Stepwise changes to a nanobody against a bacterial HIT domain-containing protein

The surface that this binder covers lies near the N-terminus of a bacterial HIT domain-containing protein. A short helix runs into a loop with two consecutive glycines, and the neighboring strands carry a mixture of charged and nonpolar side chains. The binder is a nanobody of 116 residues. Every complex described here is modeled, and every binding outcome is a prediction rather than a measurement.

Target sequence: MESCTFCSIIAGGEPVTWVEREEHAVAFAPLPASALAPGHTLVVPVAHTADLLSADPTSLAACTALARRVGLALRGALGATGTVLLQASGTDAGQSVPHLHFHVVPCWPDDGTTHWPEPPSAHVHDGDPYADLRAMFD

Starting nanobody: QVQLQESGGGLVQAGGSLRLSCAASGNTSGIGNMGWYRQAPGKEREFVAGIYGGVTAYADSVKGRFTISRDNAKNTVYLQMNSLKPEDTAVYYCAAQKYGPGPQYWGQGTQVTVSS

Predicted complex (target, then binder):
Amino acid sequence: MESCTFCSIIAGGEPVTWVEREEHAVAFAPLPASALAPGHTLVVPVAHTADLLSADPTSLAACTALARRVGLALRGALGATGTVLLQASGTDAGQSVPHLHFHVVPCWPDDGTTHWPEPPSAHVHDGDPYADLRAMFD
Amino acid sequence: QVQLQESGGGLVQAGGSLRLSCAASGNTSGIGNMGWYRQAPGKEREFVAGIYGGVTAYADSVKGRFTISRDNAKNTVYLQMNSLKPEDTAVYYCAAQKYGPGPQYWGQGTQVTVSS
């Protein structure tokens, strides 16, 4: 908690290029070495929460609303013709910073990017996974 | 533009305390985080503490001894400095940041001197 990179960025402890700041969510550029596309923007809740699965409703609402506005701005300012929203929860999904963040990644025709996993997961579930899943929503 | 005015510096014995204040005035809309930096003689200016909303950050050298707070109604930030050491001797600058990678607005600085 005390060593959270994104909390430090939000409070001004580390330099970053800002896109937008609001009461419950902020948007800023990733490190150049980590950027997936020109205009790639991170959207992050001001409140520290580890990931999507642990987040409070206020943080989720603020982040998704800001991500939408960032996506619209990428379309208008950079001519992006597509937008990918990425979020990973947990190290097995590739999360490296344990502070919830959404990647808003602009896309253009023939830009050389892929954002879908391939090949499909090799994990095997015994039984009907959707029956088991439905049971959790009781 | 934005003007930042520090107060509260001075001379204090090691182990003592000081509280710095920084009042922001002018066109303060769009200011995000505010914070404190310091510069000792012959050294680079370094980050001390910052605040945005309820989120704070501290340099490792001051964690546990310094506390930053902000009164948004007064556009004022405070730095409570406890357990002061001679190594904390520096000019302390209030800073405010809008959009760039670092602060765009700086106060004139206030001297803090910690005698052993």
């Amino acid at each position: 908690m005390e060593s959270c990179t994104f909390c430090s960025i939000i409070a001004g402890g580390e330099p970053v290029t800002w896109v937008e700041r609001e009461e419950h969510a902020v948007a800023f550029a990733p490190l150049p070495a980590s950027a997936l596309a020109p205009g790639h923007t991170l959207v992050v809740p001001v409140a520290h929460t580890a990931d999507l699965l642990s987040a409070d409703p206020t943080s989720l609402a603020a982040c998704t609303a800001l991500a939408r506005r960032v996506g619209l701005a990428l379309r208008g300012a950079l001519g992006a013709t597509g937008t990918v929203l990425l979020q990973a929860s947990g190290t097995d999904a590739g999360q490296s910073v344990p502070h919830l963040h959404f990647h808003v990644v602009p896309c253009w025709p023939d830009d050389g990017t892929t954002h879908w996993p391939e090949p499909p997961s090799a994990h095997v579930h015994d039984g009907d996974p959707y029956a088991d899943l439905r049971a959790m929503f009781d | 533009q934005v003007q930042l005015q520090e107060s509260g510096g001075g001379l204090v014995q090691a182990g003592g305390s000081l509280r710095l204040s920084c009042a922001a005035s002018g066109n303060t809309s769009g200011i995000g985080n505010m914070g404190w930096y310091r510069q000792a003689p012959g050294k680079e200016r370094e980050f001390v503490a910052g605040i945005y909303g309820g989120v704070t950050a501290y340099a490792d050298s001051v964690k546990g001894r310094f506390t930053i707070s902000r009164d948004n109604a007064k556009n004022t930030v405070y730095l409570q400095m406890n357990s002061l050491k001679p190594e904390d001797t520096a000019v302390y600058y209030c800073a405010a940041q809008k959009y760039g990678p670092g602060p765009q607005y700086w106060g004139q600085g206030t001297q803090v001197t910690v005698s052993s």

Residues are numbered sequentially along each chain, without an antibody numbering scheme. In the starting model, the binder's CDR2 lies against the helix. Its Tyr52, Val55 and Ala57 together cover target Cys7, Ser8, Ile10 and the nearby Val46, while its Ile51 makes a backbone hydrogen bond with target Ala11. Binder Asn33 in CDR1 and Phe47 in the framework meet the glycine loop, and CDR3 runs along the target from Pro15 to Arg21. Each step modifies the running best, initially this starting design, and is compared with it.

In step 1, N33D/Y52R/T56S appears highly detrimental to predicted binding. Beforehand, binder Asn33 hydrogen-bonds to target Arg21, binder Tyr52 rests against target Ile10, Arg21, Val26 and Val46, and binder Thr56 only grazes target Ala11. The variant has no reliable modeled pose. An arginine at position 52 would bring positive charge to a largely nonpolar patch beside another arginine, which is a plausible cause, but the three replacements cannot be separated.

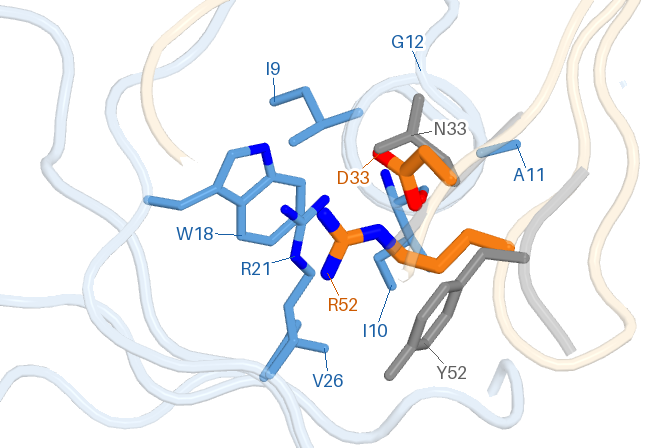
Y52R and N33D, with the variant laid onto the earlier pose near target Ile10, Ala11, Arg21 and Val26, showing old side chains in gray, new ones in orange and target residues in blue. Here and below, any dashes link polar atoms that lie close in one sampled model; a bond that most other predictions lack is treated as absent in the text.

In step 2, the binder bearing G50S/T56V/G100S is predicted to underperform the running best by a wide margin. All three original residues touch the target lightly: Gly50 and Thr56 of CDR2 at target Ala11, and Gly100 of CDR3 at target Val16 and Trp18. No dependable complex emerges after the change. Glycine fits tight spaces and unusual backbone angles, so losing either glycine could matter, although no single replacement can be blamed.

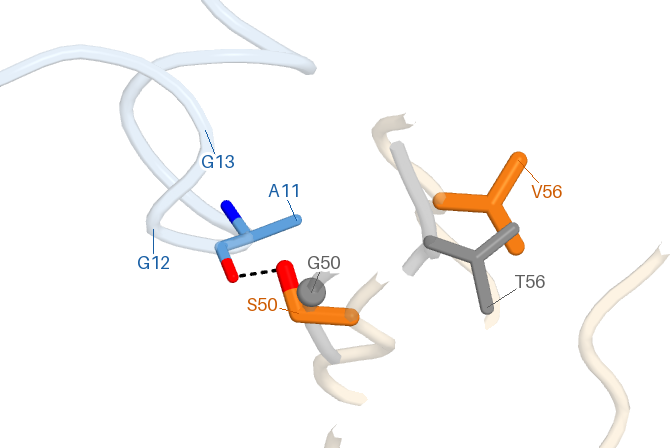
G50S and T56V beside target Ala11, Gly12 and Gly13.

Step 3 makes the change A57F, and the binder's modeled hold on the target becomes far looser. Ala57 in CDR2 sets its methyl group against Ser8 of the target helix. With phenylalanine there, the binder cannot be placed with confidence. The likely reading is that this position sits too close to the helix to accommodate a ring.

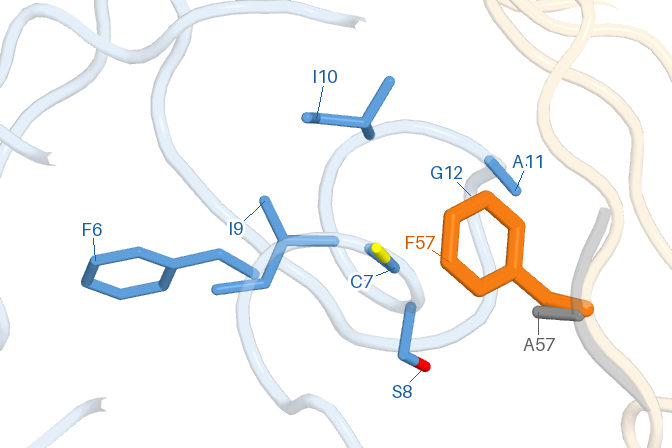
A57F, with the variant laid onto the earlier pose, alongside target residues Phe6 through Gly12.

In step 4, the P103N replacement boosts predicted affinity, and the variant becomes the running best. Neither proline nor asparagine at this CDR3 position keeps a steady contact with the target, but the whole pose shifts. Binder Gln97 gains a hydrogen bond to target Arg21, and binder Tyr99 now lies against target Arg21 and Glu22. In exchange, binder Asn33 gives up its contact with target Gly12 and its hydrogen bond to Arg21, and binder Ile51 loses its backbone bond with target Ala11. Proline restricts the backbone, so removing it may let CDR3 settle differently along the target strand.

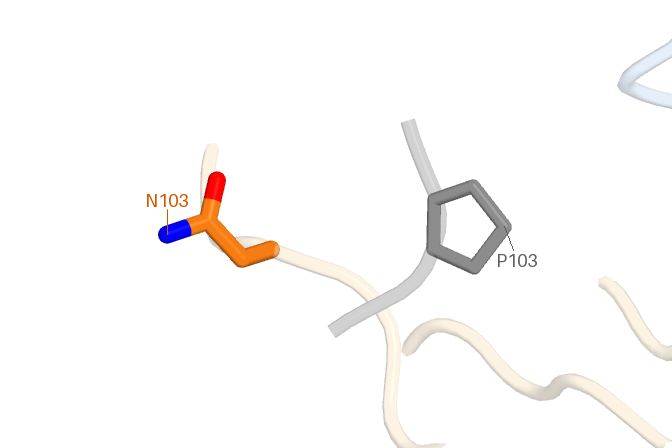
P103N, with the old binder laid onto the new pose and no target residue close enough to be drawn.

For Y99V in step 5, the computed effect on binding is strongly unfavorable. In the shifted pose, Tyr99 of CDR3 spreads across target Arg21, Glu22 and Glu23. A broad ring suits such a surface because even charged side chains have nonpolar stems on which it can lie. Valine is probably too short to span them, and the variant yields no trustworthy pose.

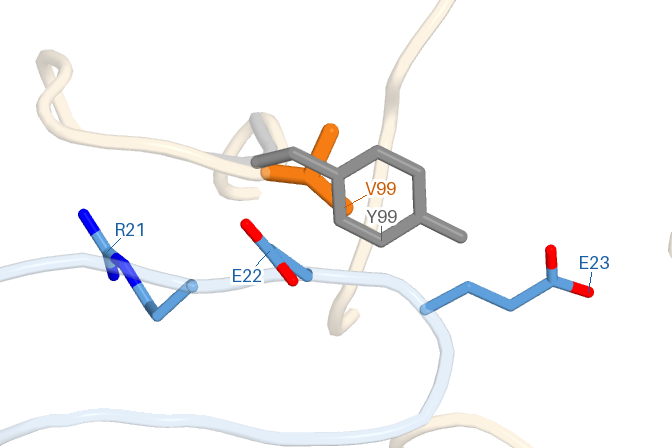
Y99V next to target Arg21, Glu22 and Glu23.

The short version for G100P in step 6 is that much worse binding is expected. Binder Gly100 now works through its main chain, which hydrogen-bonds to target Glu20 and Arg21. Proline has no amide hydrogen to donate, and its ring limits the shapes the loop can take. Either property could break this pairing, though the modeled complex is too uncertain to show which.

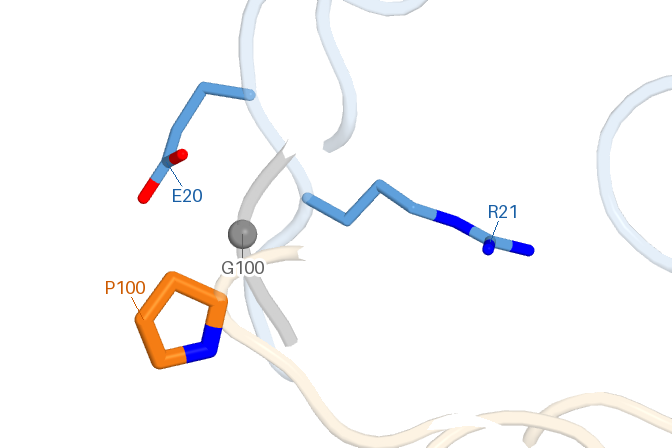
G100P beside target Glu20 and Arg21.

In step 7, N33W appears beneficial to predicted binding and is carried forward with P103N. The tryptophan in CDR1 does what the asparagine did, touching target Ala11 and hydrogen-bonding to its backbone. Elsewhere, binder Ala57 gains contact with target Ala11, while backbone hydrogen bonds from binder Gly100 to target Glu20 and from binder Gly102 to target Arg21 disappear. These contacts do not clearly explain the gain. One possibility is that the larger ring covers the end of the helix more fully.

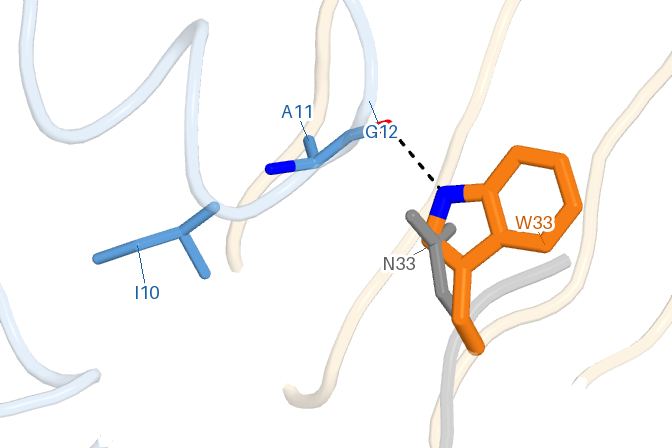
N33W near target Ile10, Ala11 and Gly12.

In step 8, the binder bearing Y52F is predicted to underperform the running best. Tyr52 of CDR2 lies against target Ile10, Arg21, Val26 and Val46 and hydrogen-bonds to the backbone of target Glu22. Phenylalanine keeps the nonpolar contacts but loses both the hydrogen bond and the contact with Arg21. Because the two side chains differ only by a hydroxyl, this comparison suggests that the hydroxyl makes a contribution of its own.

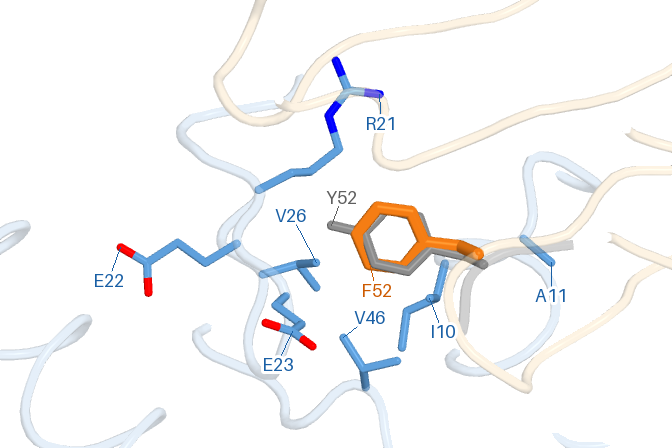
Y52F among target Ile10, Arg21, Glu22, Val26 and Val46.

Step 9 makes the change T28I, and the modeled hold is neither appreciably tighter nor looser. This CDR1 position has no lasting contact with the target as either threonine or isoleucine. The added nonpolar surface presumably has nothing to rest against, and the running best keeps its threonine.

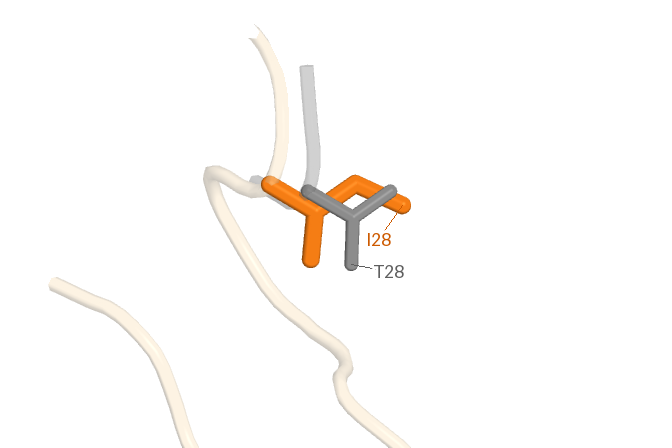
T28I, with no target residue near enough to be drawn.

In step 10, the Y52V replacement severely compromises predicted affinity. Valine has neither the ring that binder Tyr52 lays over target Ile10 and Val46 nor the hydroxyl that can reach the backbone of target Glu22, and no convincing pose remains. The loss is greater than with phenylalanine, which suggests that size and shape matter here and that being nonpolar is not enough.

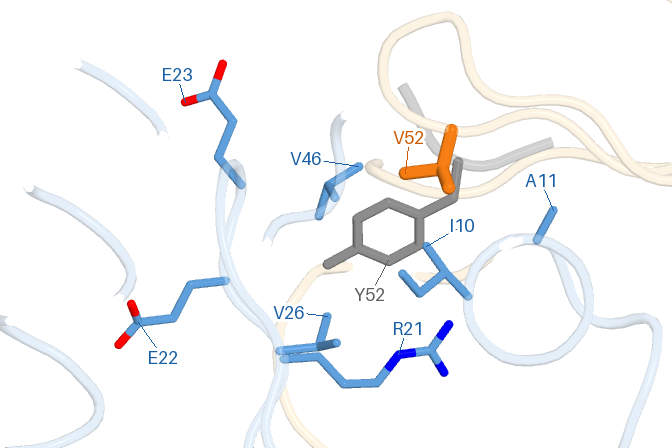
Y52V with target Ile10, Arg21, Glu22, Val26 and Val46.

For I51V/G54D/P101R in step 11, the computed effect on binding is essentially null, and the set is not kept. In CDR2, position 51 brushes target Ala11 before and after, and position 54 makes no steady contact. In CDR3, Arg101 only skims target Glu20, as the proline did. Arginine and glutamate can attract each other, but in this model their proximity does not produce a salt bridge.

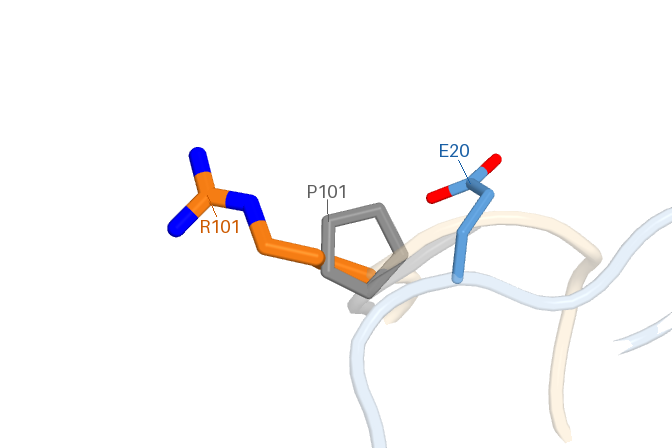
P101R beside target Glu20.

The short version for Q104P in step 12 is that binding is expected to stay about the same. Neither residue at this CDR3 position engages the target steadily. Binder Gly102 regains its backbone hydrogen bond to target Arg21, which shows that an added contact need not improve the overall prediction. The running best is unchanged.

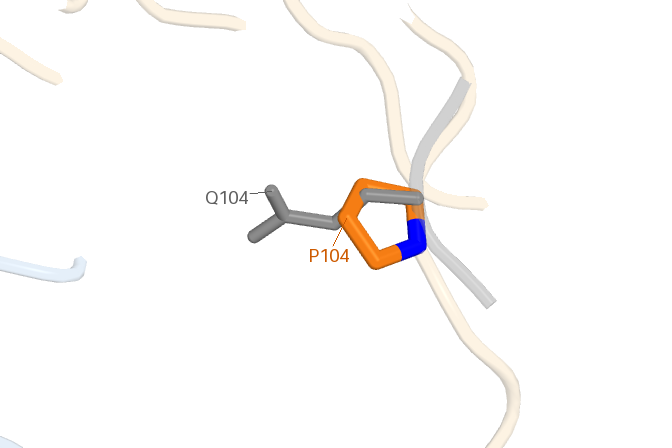
Q104P, with no target residue within drawing distance.

In step 13, G54D/P101R/Q104P appears beneficial to predicted binding, and all three replacements join N33W and P103N in the running best. Where binder Pro101 only skimmed target Glu20, Arg101 now rests on target Val19 and Glu20 and forms a salt bridge with the glutamate. Binder Asp54 and Pro104 make no steady target contact, like the residues they replace.

Each of these replacements has already appeared in a neutral step. Compared with step 11, this variant adds Q104P and retains binder Ile51. The proline may shape CDR3 so that the arginine reaches its partner, or I51V may have masked a benefit earlier. The credit therefore belongs to the combination.

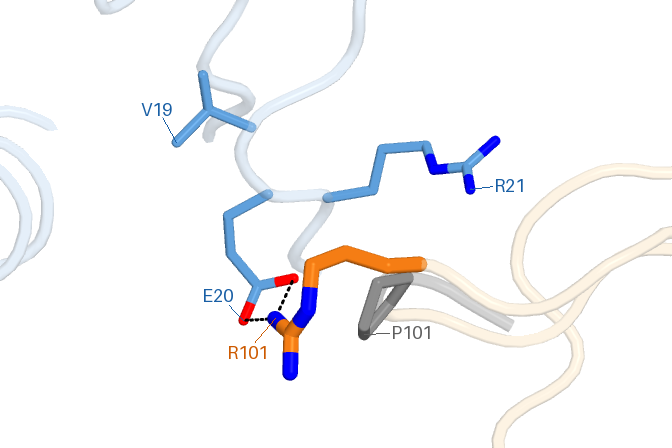
P101R alongside target Val19, Glu20 and Arg21.

In step 14, the binder bearing W33Y is predicted to perform like the running best, which keeps its tryptophan. Tyrosine loses the hydrogen bond to the backbone of target Ala11 but touches both Ala11 and Gly12, while binder Arg101 slips off target Val19. Taken with step 7, this suggests that aromatic coverage at position 33 matters more than that particular hydrogen bond.

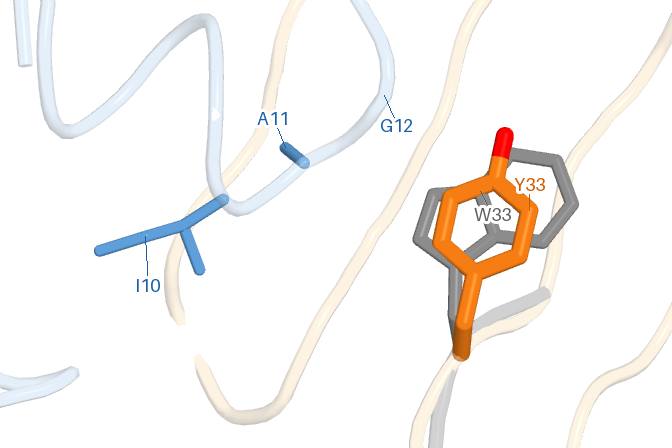
W33Y near target Ile10, Ala11 and Gly12.

Step 15 makes the change Q97E/Y99K/R101N, and the modeled hold becomes far looser. In the running best, binder Gln97 hydrogen-bonds to target Arg21, binder Tyr99 covers target Arg21 through Glu23, and binder Arg101 pairs with target Glu20. A glutamate near the target's arginine and a lysine near its glutamates look complementary on paper, yet no reliable pose results. Losing the ring and the existing salt bridge probably outweighs any new attraction, though the individual effects are unresolved.

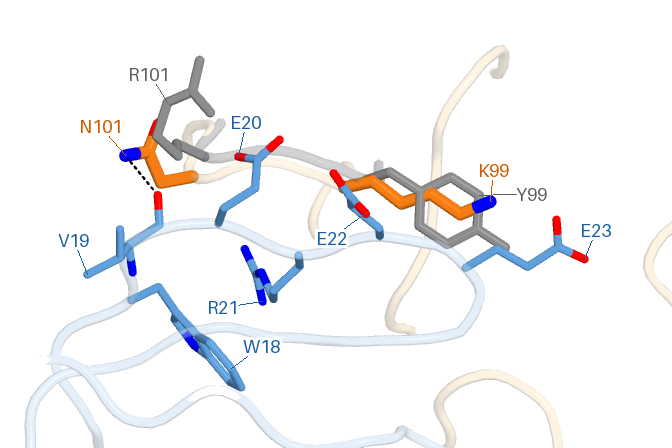
R101N and Y99K along target residues Trp18 through Glu23.

In step 16, the Y52I replacement sharply compromises predicted affinity. Isoleucine still touches target Ile10 and also meets Ala11, but it lacks the tyrosine's contact with target Val46 and its hydrogen bond to the Glu22 backbone. The losses spread: binder Val55 leaves target Val46, binder Gly100 loses a hydrogen bond to target Arg21, and binder Arg101 leaves target Val19. Tyr52 thus seems to help seat both CDR2 and CDR3.

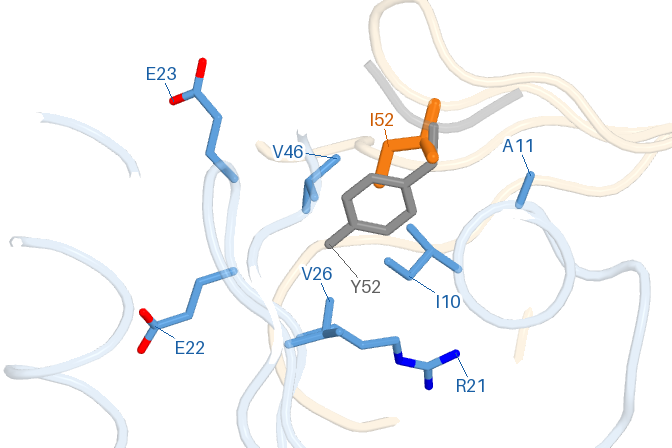
Y52I among target Ile10, Ala11, Arg21, Glu22 and Val46.

For V55Y in step 17, the computed effect on binding is strongly unfavorable. Val55 of CDR2 fits against target Cys7 and Val46, a compact nonpolar side chain on a nonpolar patch. The tyrosine variant cannot be positioned with confidence, probably because the ring is too large for that space.

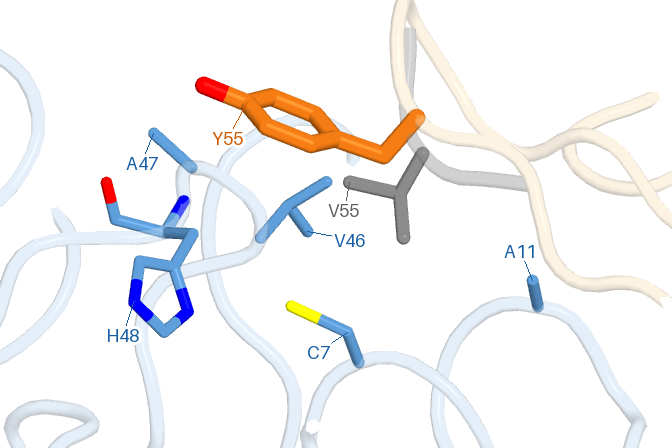
V55Y near target Cys7, Ala11, Val46, Ala47 and His48.

The short version for G50D in step 18 is that much worse binding is expected. Binder Gly50 lies just within reach of target Ala11, and the aspartate variant has no dependable pose. It would add bulk and negative charge beside target Ala11, Gly12 and Gly13, which offer no positive partner. Step 2 also replaced this glycine and fared badly, which is consistent with a shortage of room.

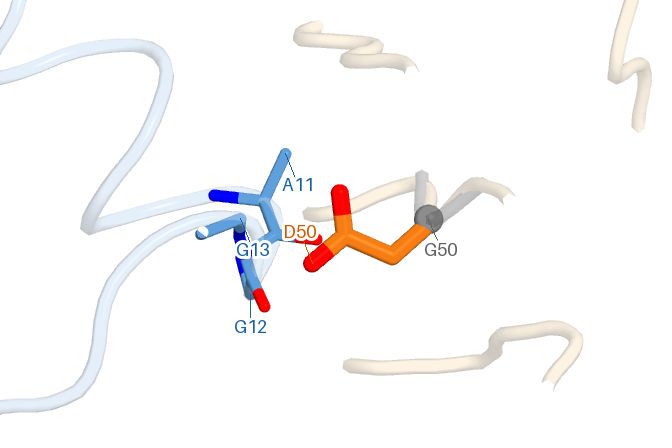
G50D, with the variant laid onto the earlier pose, beside target Ala11, Gly12 and Gly13.

The best design overall comes from step 13 and carries N33W/G54D/P101R/P103N/Q104P. It is predicted to bind far better than the starting nanobody, and its interface is modeled with confidence.

Final nanobody: QVQLQESGGGLVQAGGSLRLSCAASGNTSGIGWMGWYRQAPGKEREFVAGIYGDVTAYADSVKGRFTISRDNAKNTVYLQMNSLKPEDTAVYYCAAQKYGRGNPYWGQGTQVTVSS

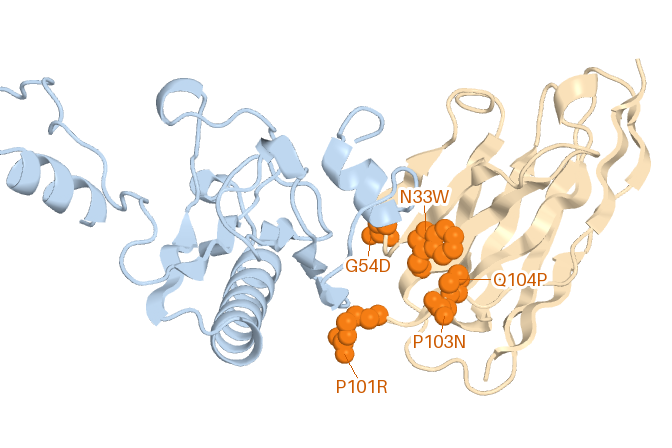
The whole final complex, with the target in pale blue, the binder in pale orange and the side chains that differ from the start as orange spheres.

Around the target's helix and glycine loop, the predictions favor aromatic residues at two binder positions and compact ones nearby. Position 52 does best as tyrosine, with a ring for target Ile10 and Val46 and a hydroxyl for the Glu22 backbone. Position 33 takes tryptophan or tyrosine over target Ala11. Binder Gly50, Val55 and Ala57 are best kept small, while Phe47, which was never varied, covers the target's two glycines.

Along the target's charged strand, the predictions favor a CDR3 with Gln97 hydrogen-bonding to target Arg21, Tyr99 spanning target Arg21 through Glu23, and Gly100 pairing through its backbone. They also favor asparagine over proline at position 103, and Arg101 facing target Glu20 when binder Asp54 and Pro104 accompany it. The changes to avoid are removing the ring at binder position 52 or 99, adding a ring at 55 or 57, placing aspartate at 50 or proline at 100, and trading established CDR3 contacts for charges that merely look complementary.